# Designing a nanobody against a hydantoinase/oxoprolinase N-terminal domain-containing protein

The target, a hydantoinase/oxoprolinase N-terminal domain-containing protein from Eurotiales: MATTGRGIRVAIDRGGTFTDCIGNPGTGKLEDDIVIKLLSEDPENYDDAPLEGIRRLLSKFTGRNIRRGNR

The starting nanobody, numbered sequentially along its chain: QVKLEESGGGSVQAGGSLRLSCAASGHTISGQDVGWFRQVPGKEREGVARIYKYAGRIWYADSVRDRFTISQDNAKNTVYLQMNSLKLEDTAIYYCTLDPIESRGVRYYYEVWGQGTQVTVSS

Every structure and binding effect described here is computed rather than measured.

Design 1. Tyr52Phe and Tyr109Glu alter two binder tyrosines. Tyr52, in CDR2, rests against target Ser59, Lys60, Gly63 and Arg64. Tyr109, in CDR3, packs against target Ile34, Ile36 and Lys60 and forms backbone hydrogen bonds with Val35 and Lys37. Relative to the parent, here the starting nanobody, the pair makes a poorer predicted binder. No reliable pose emerges, so the parent stays. A charge beside the target's isoleucines may be unwelcome.

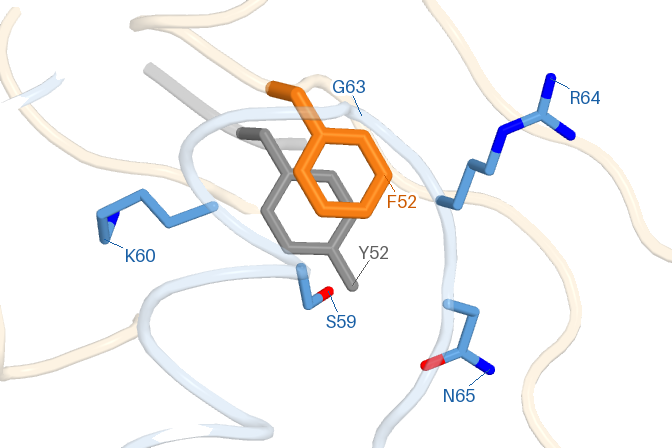
Tyr52Phe beside target Ser59, Lys60, Gly63 and Arg64, with the old side chain gray, the new one orange and target residues blue. Each close-up shows one of several predicted models, with close polar atoms joined by dashes; some don't hold up in repeat predictions, and the text doesn't count them.

Design 2. Asp33Ser replaces the binder's CDR1 salt bridge partner for target Lys60, and Trp59Ile replaces a CDR2 ring lying against target Asn65. The binder is now predicted to bind much less readily. Its placement is uncertain, and the parent is kept. Serine cannot balance lysine's charge and isoleucine offers less surface than tryptophan, so either could be responsible.

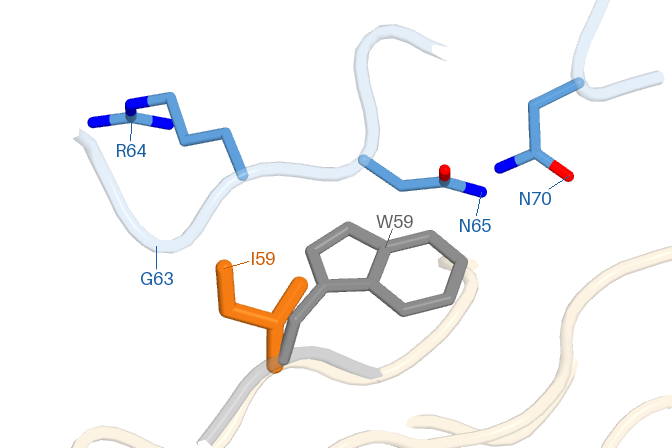
Trp59Ile, overlaid on the parent's pose, near target Arg64 and Asn65.

Design 3. Arg107Trp and Tyr109Leu both fall in CDR3, where Arg107 and Tyr109 hydrogen-bond to the backbone of target Val35. Per the model, they probably impair recognition of the target. Neither new residue can be placed with confidence, and both are dropped. Backbone bonds need no particular side chain, but new shapes may disturb the loop that presents them.

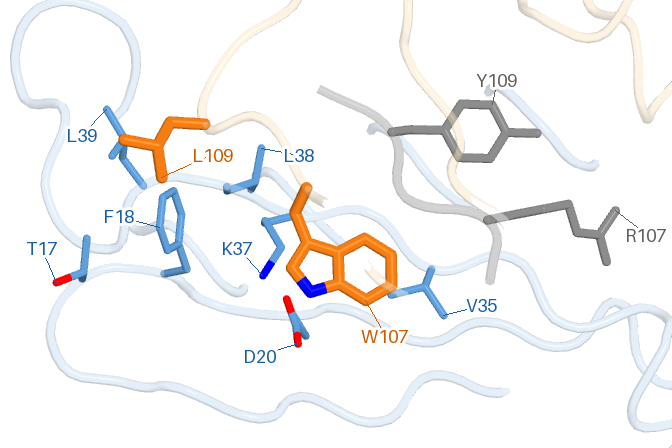
Tyr109Leu and Arg107Trp, overlaid on the parent's pose, near target Phe18, Val35 and Lys37.

Design 4. Asp99Tyr changes a CDR3 residue that also forms a salt bridge with target Lys60, while Tyr108Phe takes the hydroxyl off a ring lying on target Val35 and Lys37. Where these substitutions are made, predicted affinity falls sharply. The complex is poorly defined and the parent stands. Trading a small acid for a bulky neutral ring is the more drastic change, though it is not tested alone.

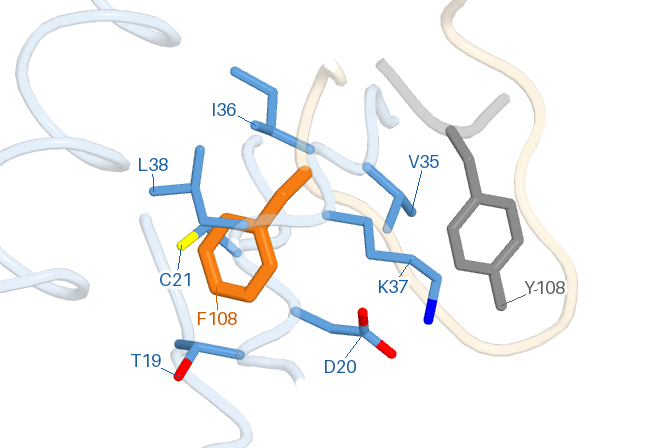
Tyr108Phe, overlaid on the parent's pose, near target Asp20, Val35 and Lys37.

Design 5. Asp99Asn and Tyr109Asn put amides in place of the binder's acid and ring that both meet target Lys60. All told, this variant is expected to bind far more weakly. It finds no dependable pose and is set aside. Asparagine keeps aspartate's size, which hints that charge matters at binder position 99, but the lost ring could equally explain the result.

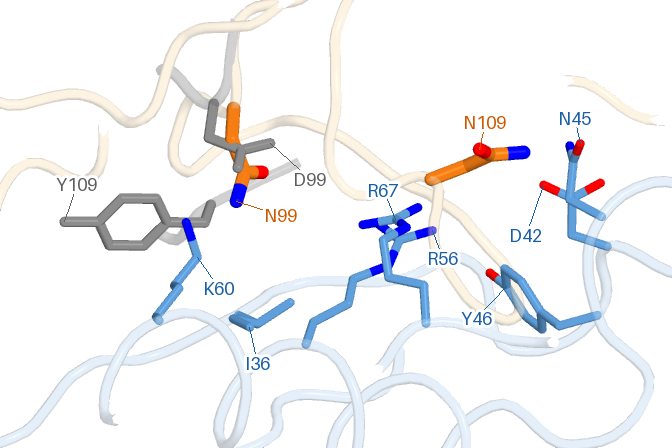
Tyr109Asn and Asp99Asn, overlaid on the parent's pose, near target Ile36, Arg56 and Lys60.

Design 6. Tyr108Val shrinks the binder side chain on target Val35 and Lys37, and Glu111Arg reverses the charge of a CDR3 residue that grazes target Arg56. Compared with the parent, this is a much poorer predicted binder. Its contacts cannot be trusted, and the parent remains. Bringing one arginine toward another plausibly causes repulsion.

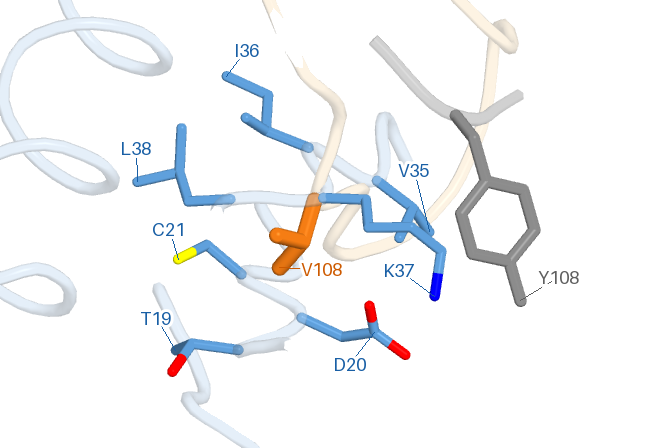
Tyr108Val, overlaid on the parent's pose, near target Asp20, Val35 and Lys37.

Design 7. Ala55Asn enlarges a CDR2 residue that touches target Thr62, and Tyr109Phe removes the hydroxyl from the ring on target Ile34, Ile36 and Lys60. The modelled binder now binds far less readily. With no clear docking arrangement, the pair is discarded. Asparagine may crowd a spot that suits alanine, although the two effects cannot be separated.

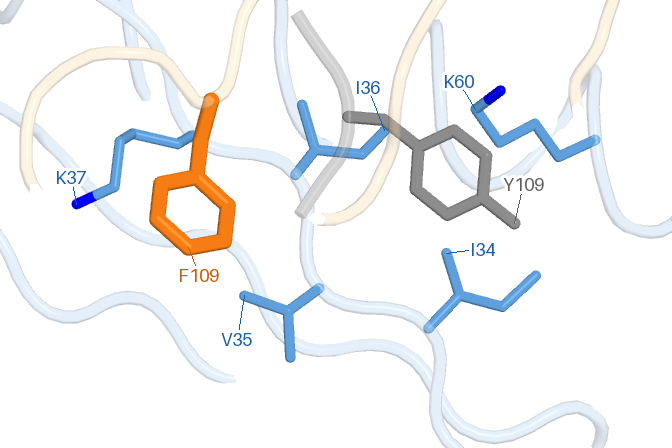
Tyr109Phe, overlaid on the parent's pose, near target Ile34, Ile36 and Lys60.

Design 8. Glu102Ile changes a CDR3 residue with no steady target contact, and Tyr109Asp puts a short acid where the ring meets target Ile34, Ile36 and Lys60. The model suggests that recognition probably suffers. The pose is unresolved, so the parent carries on. As with glutamate in design 1, an acid at binder position 109 may be a poor neighbor for the isoleucines.

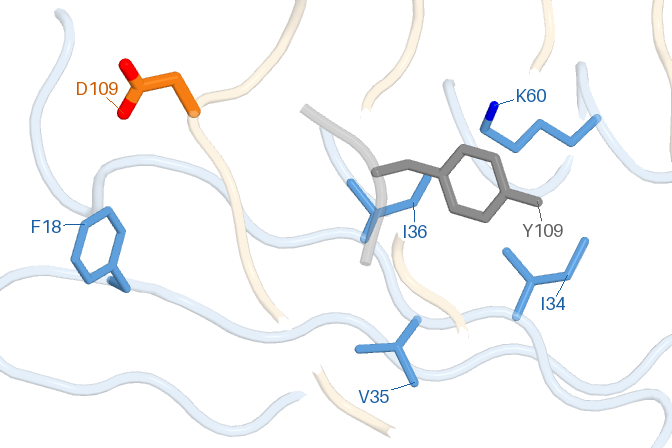
Tyr109Asp, overlaid on the parent's pose, near target Ile34, Ile36 and Lys60.

Design 9. Trp59Ile again replaces the binder's ring on target Asn65, this time with Tyr110Pro, at a CDR3 position that lightly brushes target Lys37. With these in place, computed affinity slips. No convincing complex forms, and neither is retained. Proline restricts the backbone and might distort the hydrogen bonding of the binder's adjacent Tyr109.

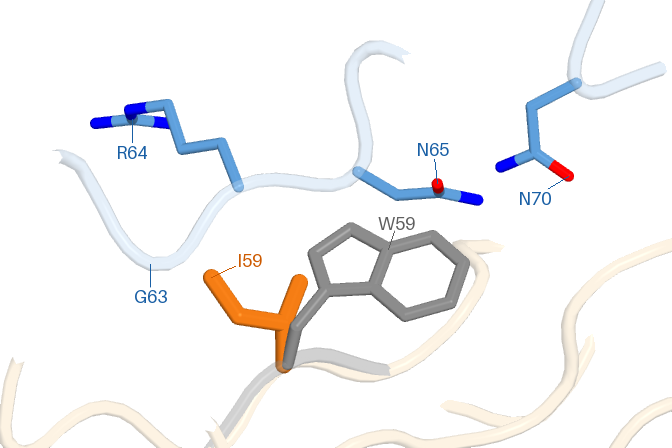
Trp59Ile, overlaid on the parent's pose, near target Gly63, Arg64 and Asn65.

Design 10. Tyr54Phe trims a CDR2 ring that contacts target Pro25, Ile34 and Phe61, and Tyr109Glu returns at the other binder ring on Ile34. Overall, the variant is predicted to bind much more weakly. Its position is in doubt and the parent stays. The drop is steeper than in design 1, which shares the glutamate, but no contacts are available to explain why.

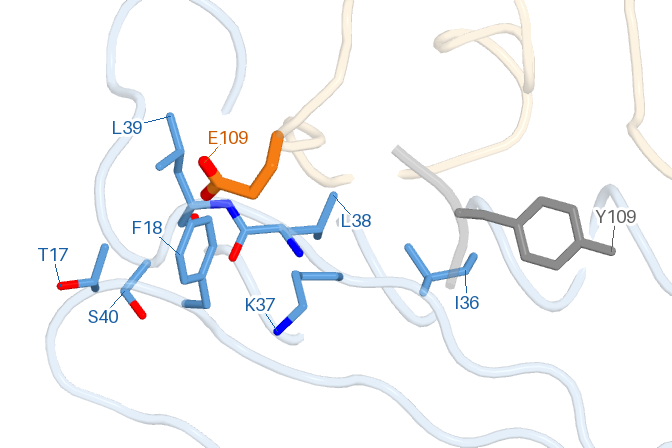
Tyr109Glu, overlaid on the parent's pose, near target Phe18, Ile36 and Lys37.

Design 11. Tyr52His and Tyr54Leu change the CDR2 rings that together cover target Ser59, Lys60, Phe61 and their neighbors. Against the parent, they make a poorer predicted binder. The new contacts are uncertain, and the pair goes no further. Both replacements are smaller and may cover this helix end less well.

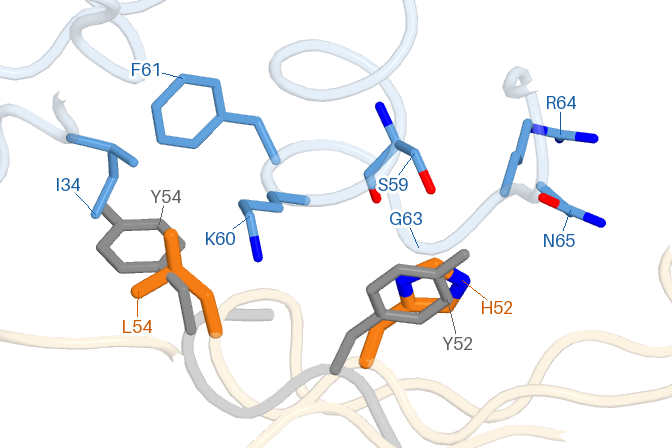
Tyr52His and Tyr54Leu near target Ile34, Ser59, Lys60 and Phe61.

Design 12. Tyr52Phe, at the binder ring on target Ser59, Lys60, Gly63 and Arg64, is joined by Tyr108Met, at the ring on target Val35 and Lys37. This binder is expected to bind much less readily. It settles into no trustworthy pose, leaving the parent in place. Both designs with Phe52 lose ground, so the hydroxyl may matter, but each carries another substitution.

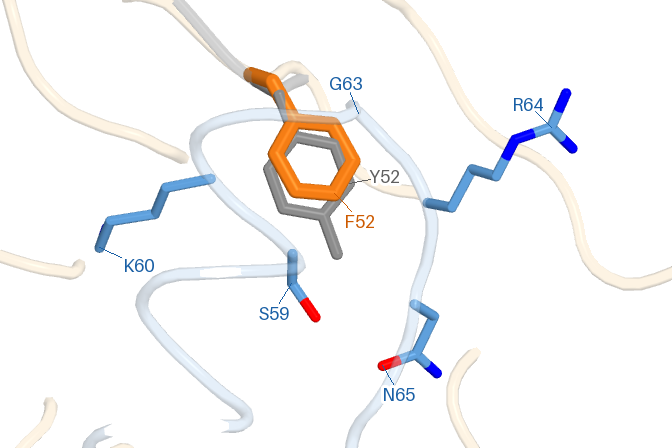
Tyr52Phe, overlaid on the parent's pose, near target Ser59, Lys60, Gly63 and Arg64.

Design 13. Arg107Gly strips the side chain from a binder residue whose backbone bonds to target Val35, and Glu111Asp shortens the acid near target Arg56. Per the model, recognition is probably badly impaired. The binding mode is unclear and both are abandoned. Glycine may loosen the loop, and aspartate may fall short of the target's arginine.

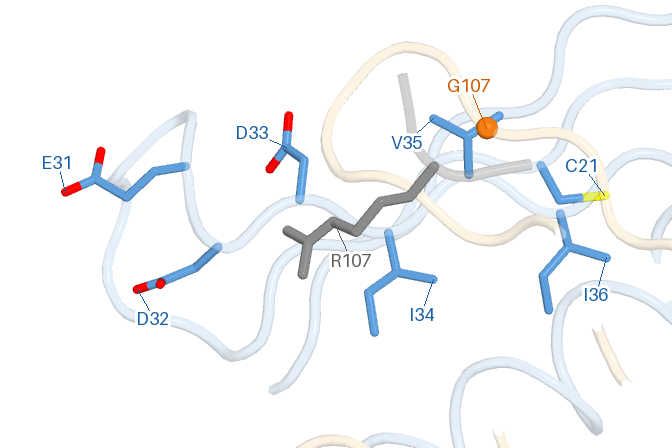
Arg107Gly, overlaid on the parent's pose, near target Asp33, Ile34 and Val35.

Design 14. Tyr108Leu puts an aliphatic side chain where the binder meets target Val35 and Lys37, and Glu111Gln neutralizes the acid near target Arg56. Here, predicted affinity declines. The model cannot place the variant securely, so the parent holds. The loss is milder than with the charge reversal in design 6, though the accompanying substitution differs too.

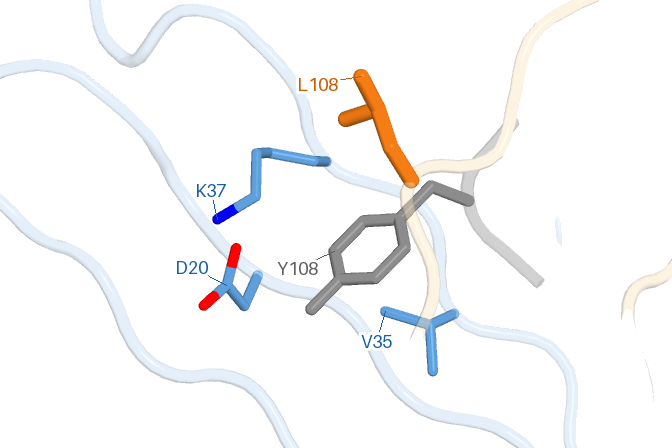
Tyr108Leu near target Asp20, Val35 and Lys37.

Design 15. Ala55Leu adds bulk where the binder touches target Thr62, and Tyr108Gly removes the side chain lying on target Val35 and Lys37. Taken together, they give far weaker computed binding. No firm pose results, and the parent is unchanged. Leucine may crowd its site, as asparagine might in design 7, while glycine leaves nothing to pack with.

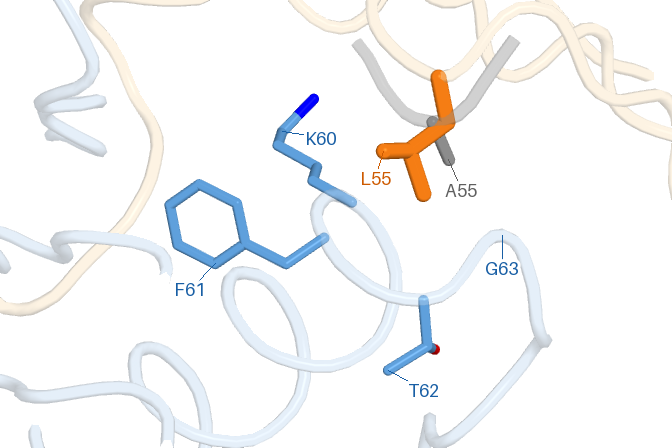
Ala55Leu, overlaid on the parent's pose, near target Phe61, Thr62 and Gly63.

Design 16. Tyr52Glu brings an acid to the binder position beside target Lys60 and Arg64, and Tyr54Met swaps the ring on target Pro25, Ile34 and Phe61 for a flexible chain. Next to the parent, this is a far poorer predicted binder. It lacks a credible pose and is not kept. Any charge attraction seems insufficient to replace the packing of the rings.

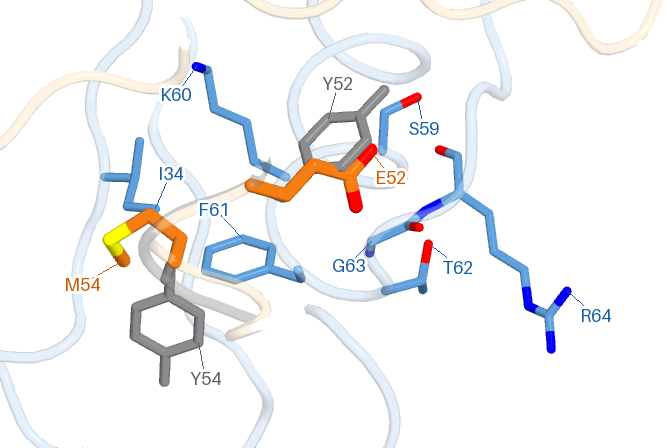
Tyr52Glu and Tyr54Met, overlaid on the parent's pose, near target Lys60, Phe61 and Arg64.

Design 17. Tyr52Leu and Tyr109Glu remove the binder rings that each pack against target Lys60. The binder is now expected to bind much less readily. Its orientation is unreliable and the parent stays. Design 1 differs only in having phenylalanine at binder position 52 and loses less, suggesting that a flat ring suits this site better than a branched chain.

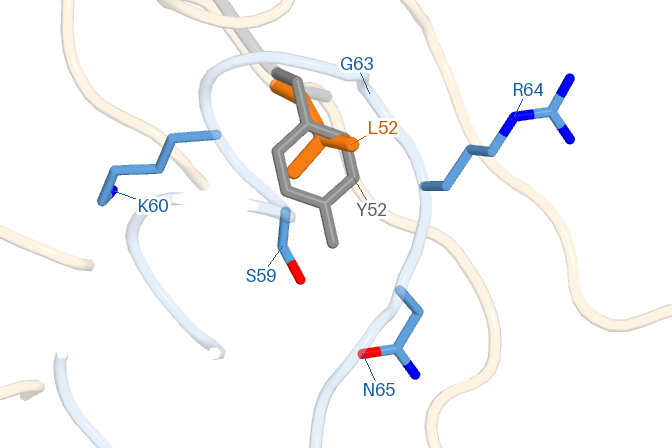
Tyr52Leu, overlaid on the parent's pose, near target Ser59, Lys60, Gly63 and Arg64.

Design 18. Pro100Val and Glu102Ile change two CDR3 residues, neither in steady contact with the target. Per the model, they probably enhance recognition, and this design becomes the parent. Val100 still makes no lasting contact, while Ile102 just reaches target Lys37. Elsewhere, binder Phe37 gains packing with target Arg67, and binder Trp59 with target Arg64. Binder Tyr54 leaves target Pro25 and hydrogen-bonds to the backbone of target Asp32. Removing proline may let the loop settle differently, though neither substitution is isolated. Glu102Ile also appears in design 8, so the loss there may owe more to Tyr109Asp.

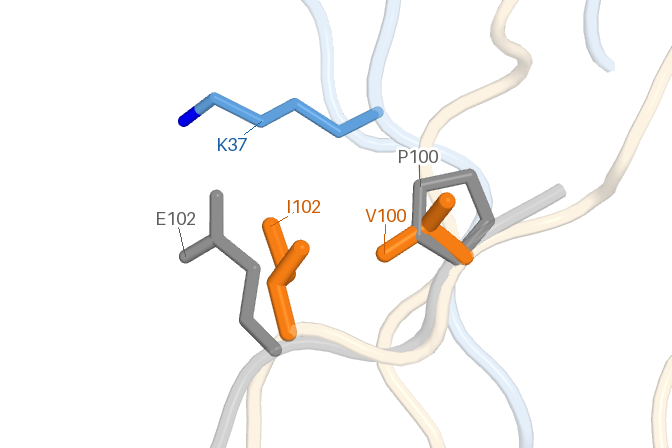
Glu102Ile and Pro100Val with target Lys37.

Design 19. Tyr108Thr and Tyr109Phe are made on the new parent. There, Tyr108 hydrogen-bonds to target Asp20 and packs against it, Val35 and Lys37, while Tyr109 lies on target Ile34, Ile36 and Lys60. Where this pair is made, predicted affinity climbs, and both are kept. Thr108 gives up Asp20 but holds Val35 and Lys37. Phe109 loses Ile36 but retains its other packing and its backbone bonds to Val35 and Lys37. Binder Ile102 now packs against target Lys37, and binder Val106 against target Ile34 and Val35. Threonine favors extended backbones and may help CDR3 lie along the target's strand. Yet similarly shaped valine is part of the loss in design 6, as Phe109 is in design 7, so context probably matters.

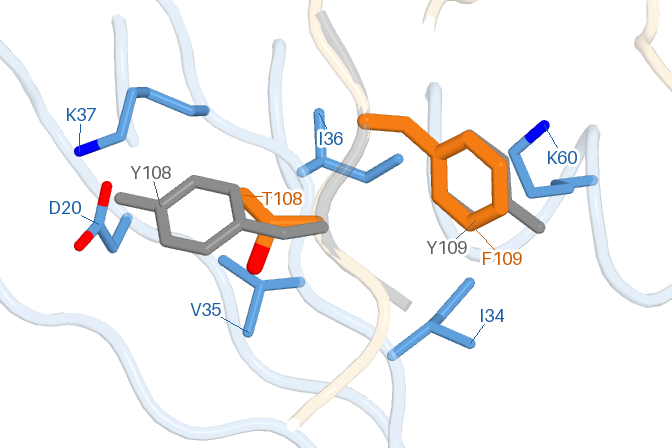
Tyr109Phe and Tyr108Thr near target Asp20, Ile34, Val35, Lys37 and Lys60.

Design 19 is the best overall. It carries Pro100Val, Glu102Ile, Tyr108Thr and Tyr109Phe, has a confidently modelled interface, and is predicted to bind far better than the starting nanobody.

Its sequence: QVKLEESGGGSVQAGGSLRLSCAASGHTISGQDVGWFRQVPGKEREGVARIYKYAGRIWYADSVRDRFTISQDNAKNTVYLQMNSLKLEDTAIYYCTLDVIISRGVRTFYEVWGQGTQVTVSS

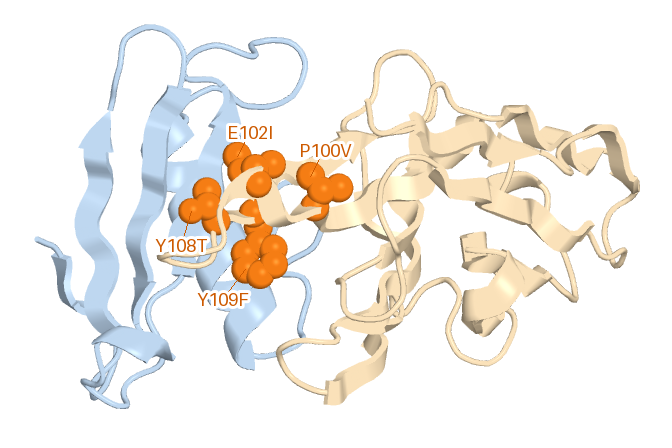
The final complex, with the target pale blue, the binder pale orange and the side chains that differ from the start as orange spheres.

What does this target want from a binder? Because every substitution comes in a pair, the lessons for single positions are tentative. The predictions favor a CDR3 that runs along the target's strand from Ile34 to Lys37, held by backbone hydrogen bonds from binder positions 107 and 109. Position 109 does best with an aromatic ring against target Ile34 and Lys60, whereas threonine can suffice at 108. Binder Ile102 and Val106 add nonpolar packing, and valine at 100 accompanies a gain without a steady contact of its own.

The predictions also favor acids facing the target's basic residues. Binder Asp33 and Asp99 pair with target Lys60, binder Glu111 with target Arg56 and Arg67, and framework Glu44 with target Arg68. In CDR2, they favor keeping Tyr52, Tyr54 and Trp59 spread over the target from Ser59 to Asn65, with a small residue at binder position 55.

The changes to avoid, on these predictions, are removing the acids that meet target Lys60, altering binder Glu111, replacing the CDR2 rings, putting a non-aromatic residue at binder position 109, and introducing glycine or proline where CDR3 follows the target's strand.